Side-chain changes in a minibinder against a Bacillota cytoplasmic protein

The binder covers a surface made mostly of loops on its target, a cytoplasmic protein from Bacillota (the sequence may be a single domain of it). Acidic and aliphatic side chains mingle in these loops, along with a tyrosine, while helices contribute a histidine near the N terminus and a tryptophan and a phenylalanine near the C terminus.

Target sequence: MENIKSAHRHSERNKKALASAECCGCFYCCAIFSPAAIKEWVEEEDTALCPHCSIDSVIPELPLLPLSTEFLEEMRELWFG

The starting minibinder has 72 residues and meets this surface with three strands and its C-terminal loop.

Starting sequence: MKVIVFVVQRMDGKPILKVIARKNDGKIVRRLFEVDPNATLRDLRRLIRRRLRAEFGEEVDPNGIFIIPHYR

A model of the two together, with the target as the first chain:
């Protein structure tokens, strides 16, 4: 099970994982949205930018990473304080 | 060019800037710069503008720099 520290690793080089996920979320603005809403990717790094705040803080929902607003808010506190 | 900057502190205590920049052609790039722990915000803005101009040949919008000082 991912925690708010370990989940951060899914915020980079995540294009493949996002293509397979039904949901994703941003731990800066705490929005939950469909991966289809992602419009911008970091050149040559397959890393999504949040469509709402433009920060590279998008994580996919995964079996070991159940996504919730509460989880994203805890991540925001840890990583952005 | 518009820039989002994160101040990232490494385990050894030397801060790193993670810079995400939208170039004028719409492409998004990410760069990491080691910085002096005593650098002021003015120093950081000057470094960002100098490095991005040198690599990409683009002027950075002075009002387009957003700094998040507590990224861990």
């Amino acid at each position: 099970m991912e925690n708010i520290k370990s989940a951060h690793r899914h915020s980079e080089r995540n294009k493949k994982a996002l293509a397979s996920a039904e949901c994703c979320g941003c731990f800066y603005c705490c929005a939950i949205f469909s991966p289809a809403a992602i419009k911008e990717w970091v050149e040559e790094e397959d890393t999504a930018l949040c469509p709402h705040c433009s920060i590279d803080s998008v994580i996919p929902e995964l079996p070991l990473l159940p996504l919730s607003t509460e989880f994203l808010e805890e991540m925001r506190e840890l990583w952005f304080g | 060019m518009k820039v989002i900057v994160f101040v990232v502190q490494r385990m050894d205590g030397k801060p790193i800037l993670k810079v995400i920049a939208r170039k004028n052609d719409g492409k998004i790039v990410r760069r990491l710069f080691e910085v002096d722990p005593n650098a002021t915000l003015r120093d950081l803005r000057r470094l960002i503008r100098r490095r991005l101009r040198a690599e990409f040949g683009e002027e950075v919008d002075p009002n387009g720099i957003f700094i998040i000082p507590h990224y861990r």

All structures and binding outcomes here are predictions, with no affinity measurement behind them. Each design is made from the best one so far, called the parent, and compared with it.

Predicted affinity following F6Y turns out essentially unchanged. In the binder's first strand, F6 rests against target I55 and F80. Tyrosine keeps that packing and also reaches target D56, forming a hydrogen bond. The new bond may only repay the cost of taking polar groups out of water. The starting design remains the parent.

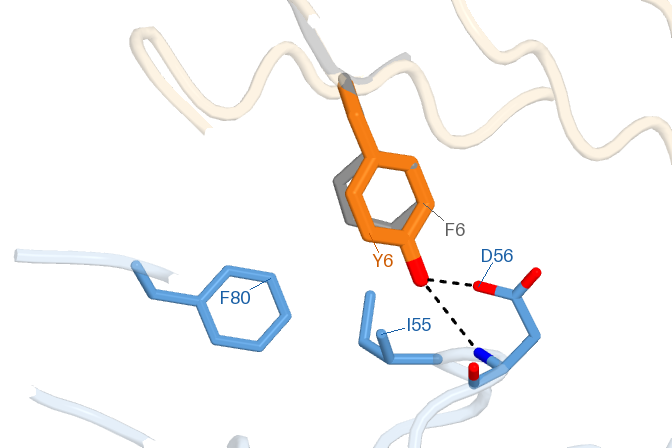
F6Y, with the old side chain in gray, the new one in orange and target I55, D56 and F80 in blue. In every panel, a dashed line is a polar contact in that particular model; the text goes by what most predictions agree on, which may be fewer bonds.

With Y71I in place, modelled binding rises. In the binder's C-terminal loop, Y71 hydrogen bonds to target H8 and lies against W79 and F80. Isoleucine trades these contacts for a main-chain hydrogen bond with target G81, and the binder settles differently. Binder V7 and Q9 now meet target F80, and binder K18 packs against target D56, while binder F6 leaves target I55 and F80 and binder I68 draws back from target Y28. The gain may owe more to this rearrangement than to isoleucine itself. Y71I is carried forward.

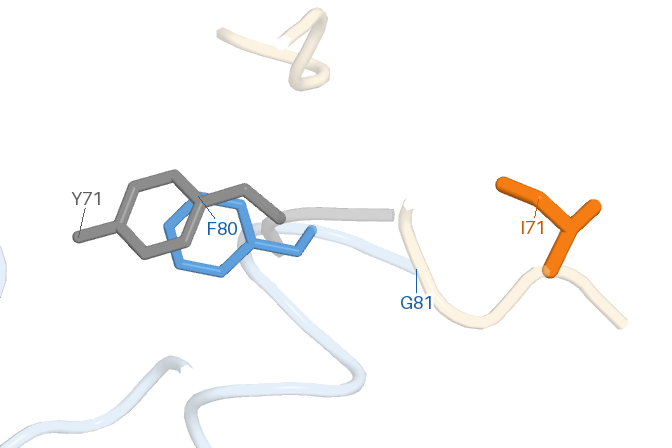
Y71I near target F80 and G81, with the old binder laid onto the new pose.

The R72K variant versus its parent: the variant is predicted to bind more weakly. The binder's last residue, R72, lies along target E77 and forms a salt bridge with it, whereas lysine only grazes target G81. Binder R30 also loses its salt bridge to target E12, and binder H70 its contact with target R76. Since the charge is conserved, arginine's reach and broad guanidinium group probably matter here. R72 stays.

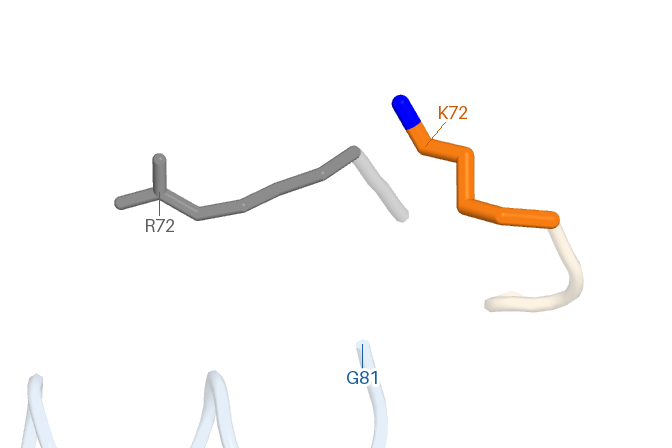
R72K near target G81, with the old binder superimposed on the new pose.

Computed affinity following Q9K turns out lower. Binder Q9, in the first strand, sits against target F80, but lysine finds no lasting partner. The binder moves: its F6 regains target I55, while its V7, I20 and I67 come away from target F80, I55 and Y28, respectively. A likely reading is that a charged group, which holds its water tightly, is poorly suited to this aromatic surface. The change is dropped.

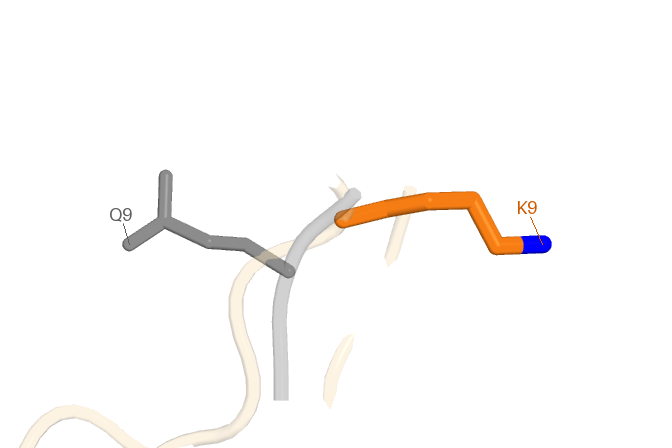
Q9K, with the old binder laid onto the new pose and no target residue close enough to draw.

With R30Y in place, predicted binding falls. From the binder's third strand, R30 forms salt bridges with target E12, E45 and D56. Tyrosine lies against target V42, E45 and D56 and hydrogen bonds to D56, but offers no positive charge. The pose also moves, bringing binder I4 and F6 onto the target while binder V7 and Q9 leave target F80 and binder K18 stops packing against target D56. The cost may lie in accommodating a bulky ring, so it cannot be assigned to the missing salt bridges alone. R30 stays.

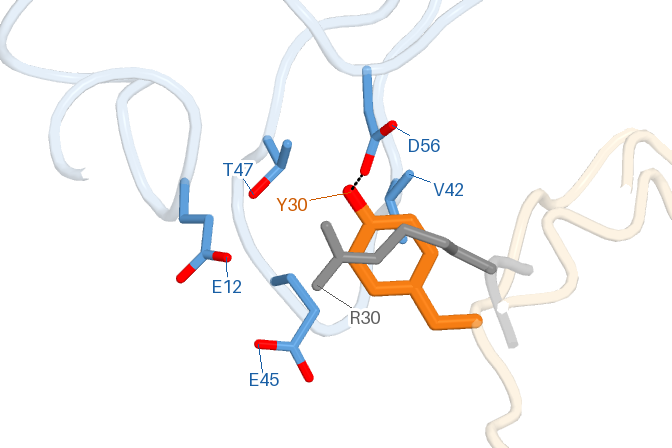
R30Y among target E12, V42, E45, T47 and D56.

So, I67P against the parent: the variant is predicted to bind far more tightly. In the binder's C-terminal loop, I67 touches target Y28 and I55. Proline gives up I55 but stays against Y28 and adds a backbone hydrogen bond to it. Elsewhere, binder V7 moves from target F80 to Y28, binder Q9 gains a hydrogen bond to target H8, and binder I20 leaves target I55. Proline restricts the backbone and plausibly holds the loop in a shape that suits the target tyrosine. I67P joins Y71I in the parent.

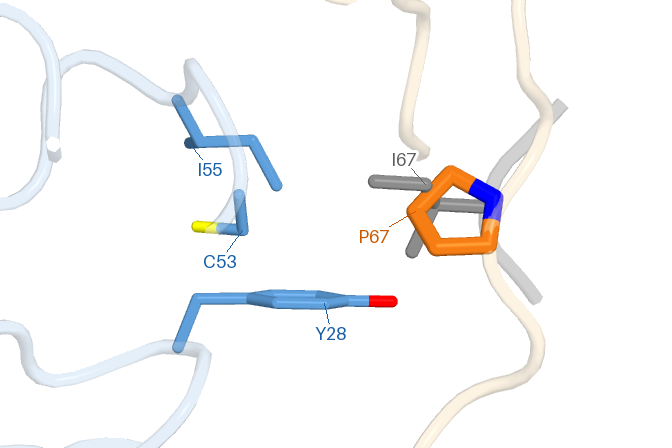
I67P beside target Y28, C53 and I55.

Expected affinity following Q9I turns out about the same. Binder Q9 now lies against target W79 and F80 and hydrogen bonds to H8. Isoleucine keeps the aromatic contacts without the bond, and binder V7 regains target F80. Added nonpolar contact seems to balance the lost polar one. The parent keeps Q9.

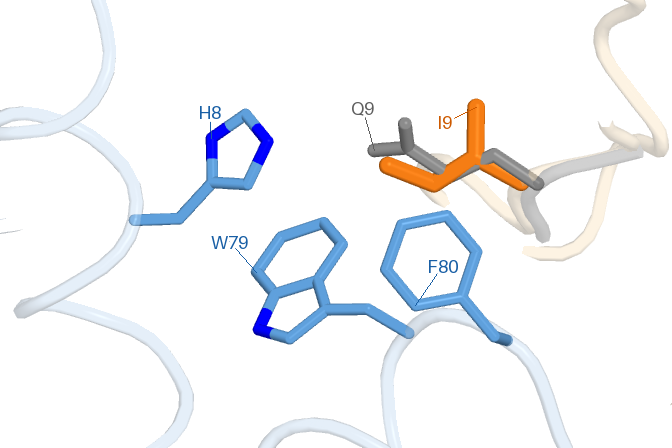
Q9I beside target H8, W79 and F80.

With R10K in place, modelled binding stays level. This first-strand residue of the binder holds target W79 through a hydrogen bond between the two backbones. Lysine makes the same bond, as expected for a contact that needs no side-chain atoms. The change is not kept.

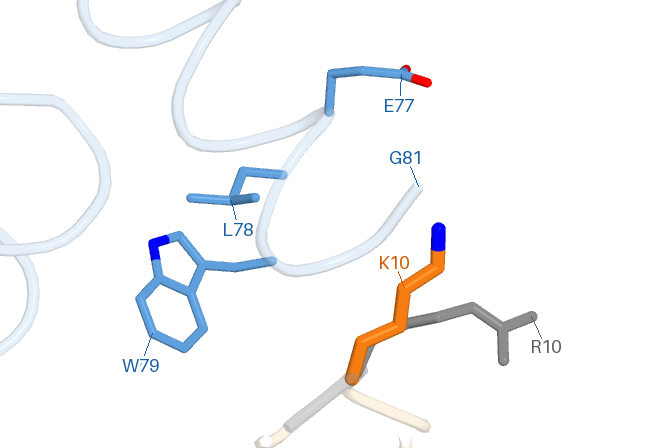
R10K near target E77, L78, W79 and G81.

The I68M variant versus the parent: the two are predicted to bind about equally. Isoleucine at this binder loop position only brushes target Y28, and the longer, more flexible methionine does no more. Exchanging one nonpolar side chain for another adds no evident packing, and the parent stands.

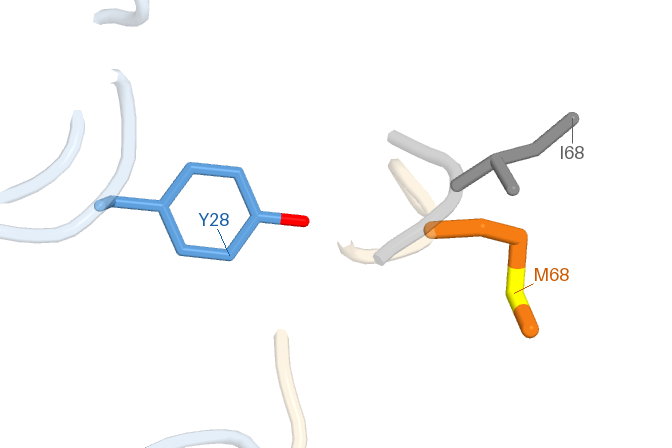
I68M beside target Y28.

Predicted affinity following Q9M and I68N together turns out higher. Binder M9 keeps the packing against target W79 and F80 but loses glutamine's hydrogen bond to H8. Binder N68 makes a backbone hydrogen bond to target Y28, which isoleucine hardly reaches, and binder V7 returns to target F80. Methionine may mould well to the aromatic rings, and asparagine may let the loop adopt a favorable turn, but neither is tested alone, so the credit belongs to the pair. Both are carried forward with I67P and Y71I.

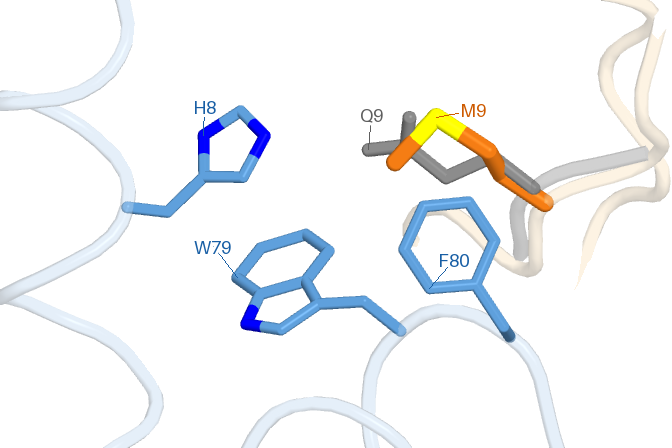
Q9M beside target H8, W79 and F80.

With K2R and F33Y in place, computed binding holds level. These binder positions, in the first and third strands, make no persistent contact with the target before or after. Both changes are conservative, and neither is kept.

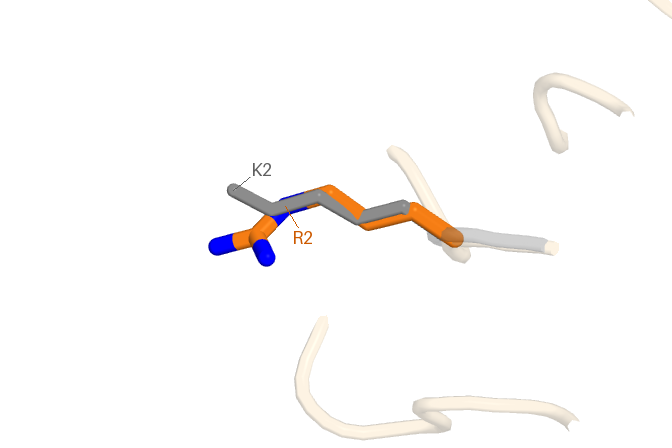
K2R, with no target residue near enough to draw.

The variant carrying R10E and R30H versus the parent: predicted binding is much the same. Binder E10 preserves the main-chain bond with target W79 despite the reversed charge. Binder H30 loses the salt bridges to target E12, E45 and D56, instead resting against V42 and E45 and hydrogen bonding to D56. Binder R72 also comes near the like-charged target R76. In this parent, the salt bridges from position 30 appear replaceable, perhaps because water competes well for such charges. Neither change is adopted.

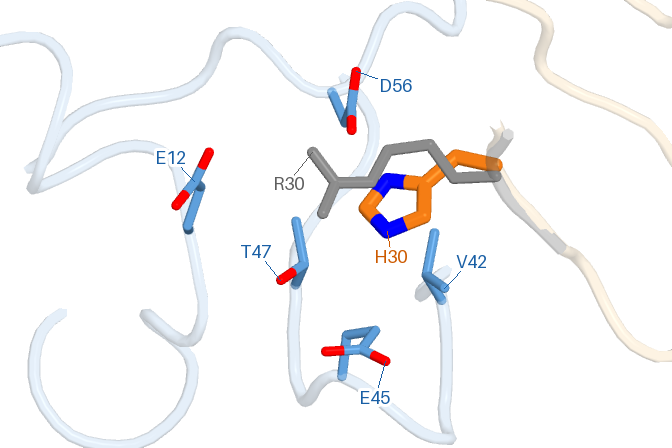
R30H among target E12, V42, E45, T47 and D56.

Modelled affinity following V29M turns out roughly unchanged. Either side chain at this third-strand binder position only skims target V42. Binder I28 loses its contact with target E40, and binder R30 its salt bridge with target E45, at no apparent cost. V29 stays.

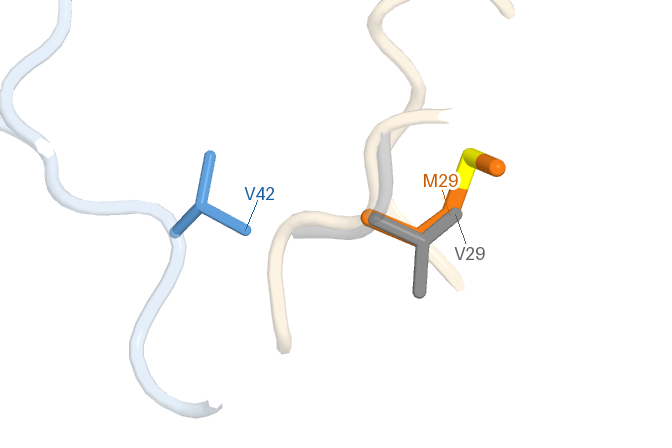
V29M near target V42.

With R30P and H70F in place, predicted binding stays about level. Binder P30 retains only the contact with target V42, giving up all of arginine's salt bridges. Binder position 70, in the C-terminal loop, has no stable partner as either histidine or phenylalanine. The contacts do not explain why so large a loss, with a proline placed in a strand, is tolerated. The parent is unchanged.

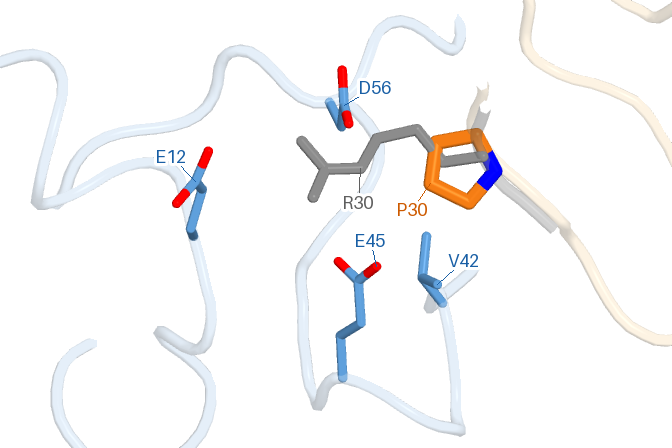
R30P with target E12, V42, E45 and D56.

So, R46D with I71Y against the parent: they are expected to bind about the same. Binder position 46, in the first helix, does not engage the target with either charge. Position 71 has no lasting contact in this parent either, and the restored tyrosine does not recover its original ones. This suggests that the earlier benefit of Y71I depends on the surrounding sequence and pose. Neither change is kept.

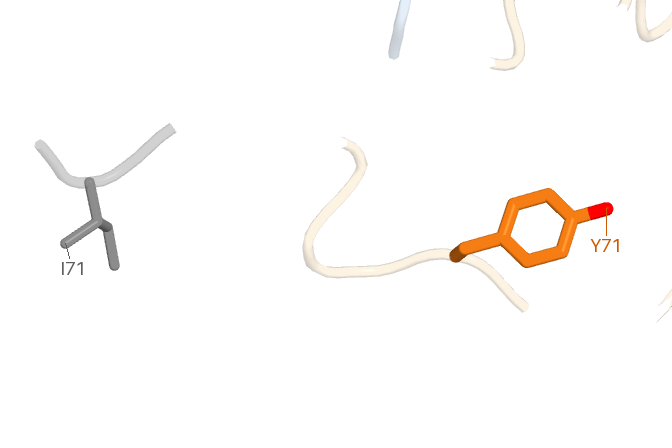
I71Y, with the old binder overlaid on the new pose and no target residue close enough to draw.

Computed affinity following M11F turns out little changed. In the binder's first strand, M11 leans on target W79, and phenylalanine reaches H8 as well. Binder D12 gains a salt bridge with target K5, while binder R30 shifts its packing from target D56 to E45. The added contacts bring no clear advantage, for reasons the structure leaves open. M11 stays.

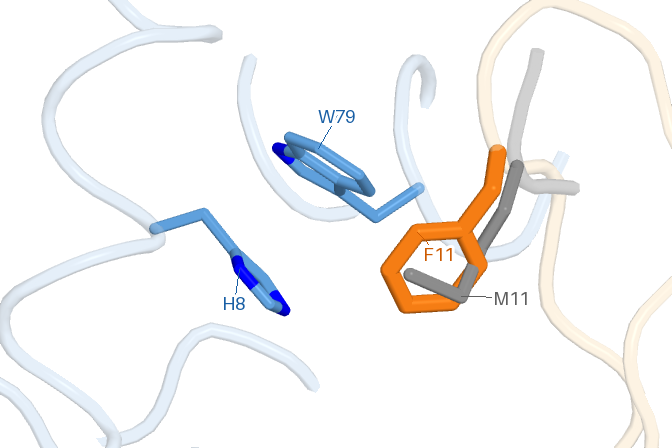
M11F beside target H8 and W79.

The best design overall carries Q9M, I67P, I68N and Y71I. It is predicted to bind far better than the start, and its interface is modelled with confidence.

Final sequence: MKVIVFVVMRMDGKPILKVIARKNDGKIVRRLFEVDPNATLRDLRRLIRRRLRAEFGEEVDPNGIFPNPHIR

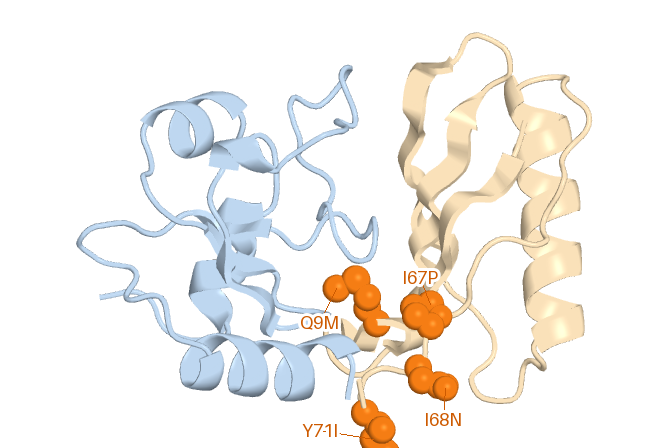
The final complex, with the target in pale blue, the binder in pale orange and the side chains that differ from the start as orange spheres.

The predictions favor a binder that covers the target's aromatic residues with uncharged side chains and well-placed backbone. In the C-terminal loop, binder P67 and N68 both make backbone hydrogen bonds to target Y28, and the proline gives the largest predicted gain. Along the first strand, binder V5 meets target S54 and I55, V7 meets I55 and F80, and M9 meets W79 and F80. Position 9 accepts methionine, glutamine or isoleucine. Position 10 bonds to target W79 through its backbone and tolerates either charge, while position 11 covers that tryptophan with methionine or phenylalanine.

Across the target's acidic loops, the favored design sets binder I20 and I28 against target L49, with basic residues nearby: binder K18 pairs with target D56, binder R22 with target E40, and binder R30 with target E12, E45 and D56. Of these, only position 30 is varied, and its charge appears dispensable in the final background, where histidine and proline each hold level alongside a second change.

The changes to avoid, each judged in an earlier parent, are lysine at binder position 9, tyrosine at 30 and lysine in place of R72. Changes at positions that make no contact offer little, and extra contacts alone do not assure tighter predicted binding. Every predicted gain comes with a new hydrogen bond from the backbone of the binder's C-terminal loop, together with repacking of its first strand against the target's aromatic side chains.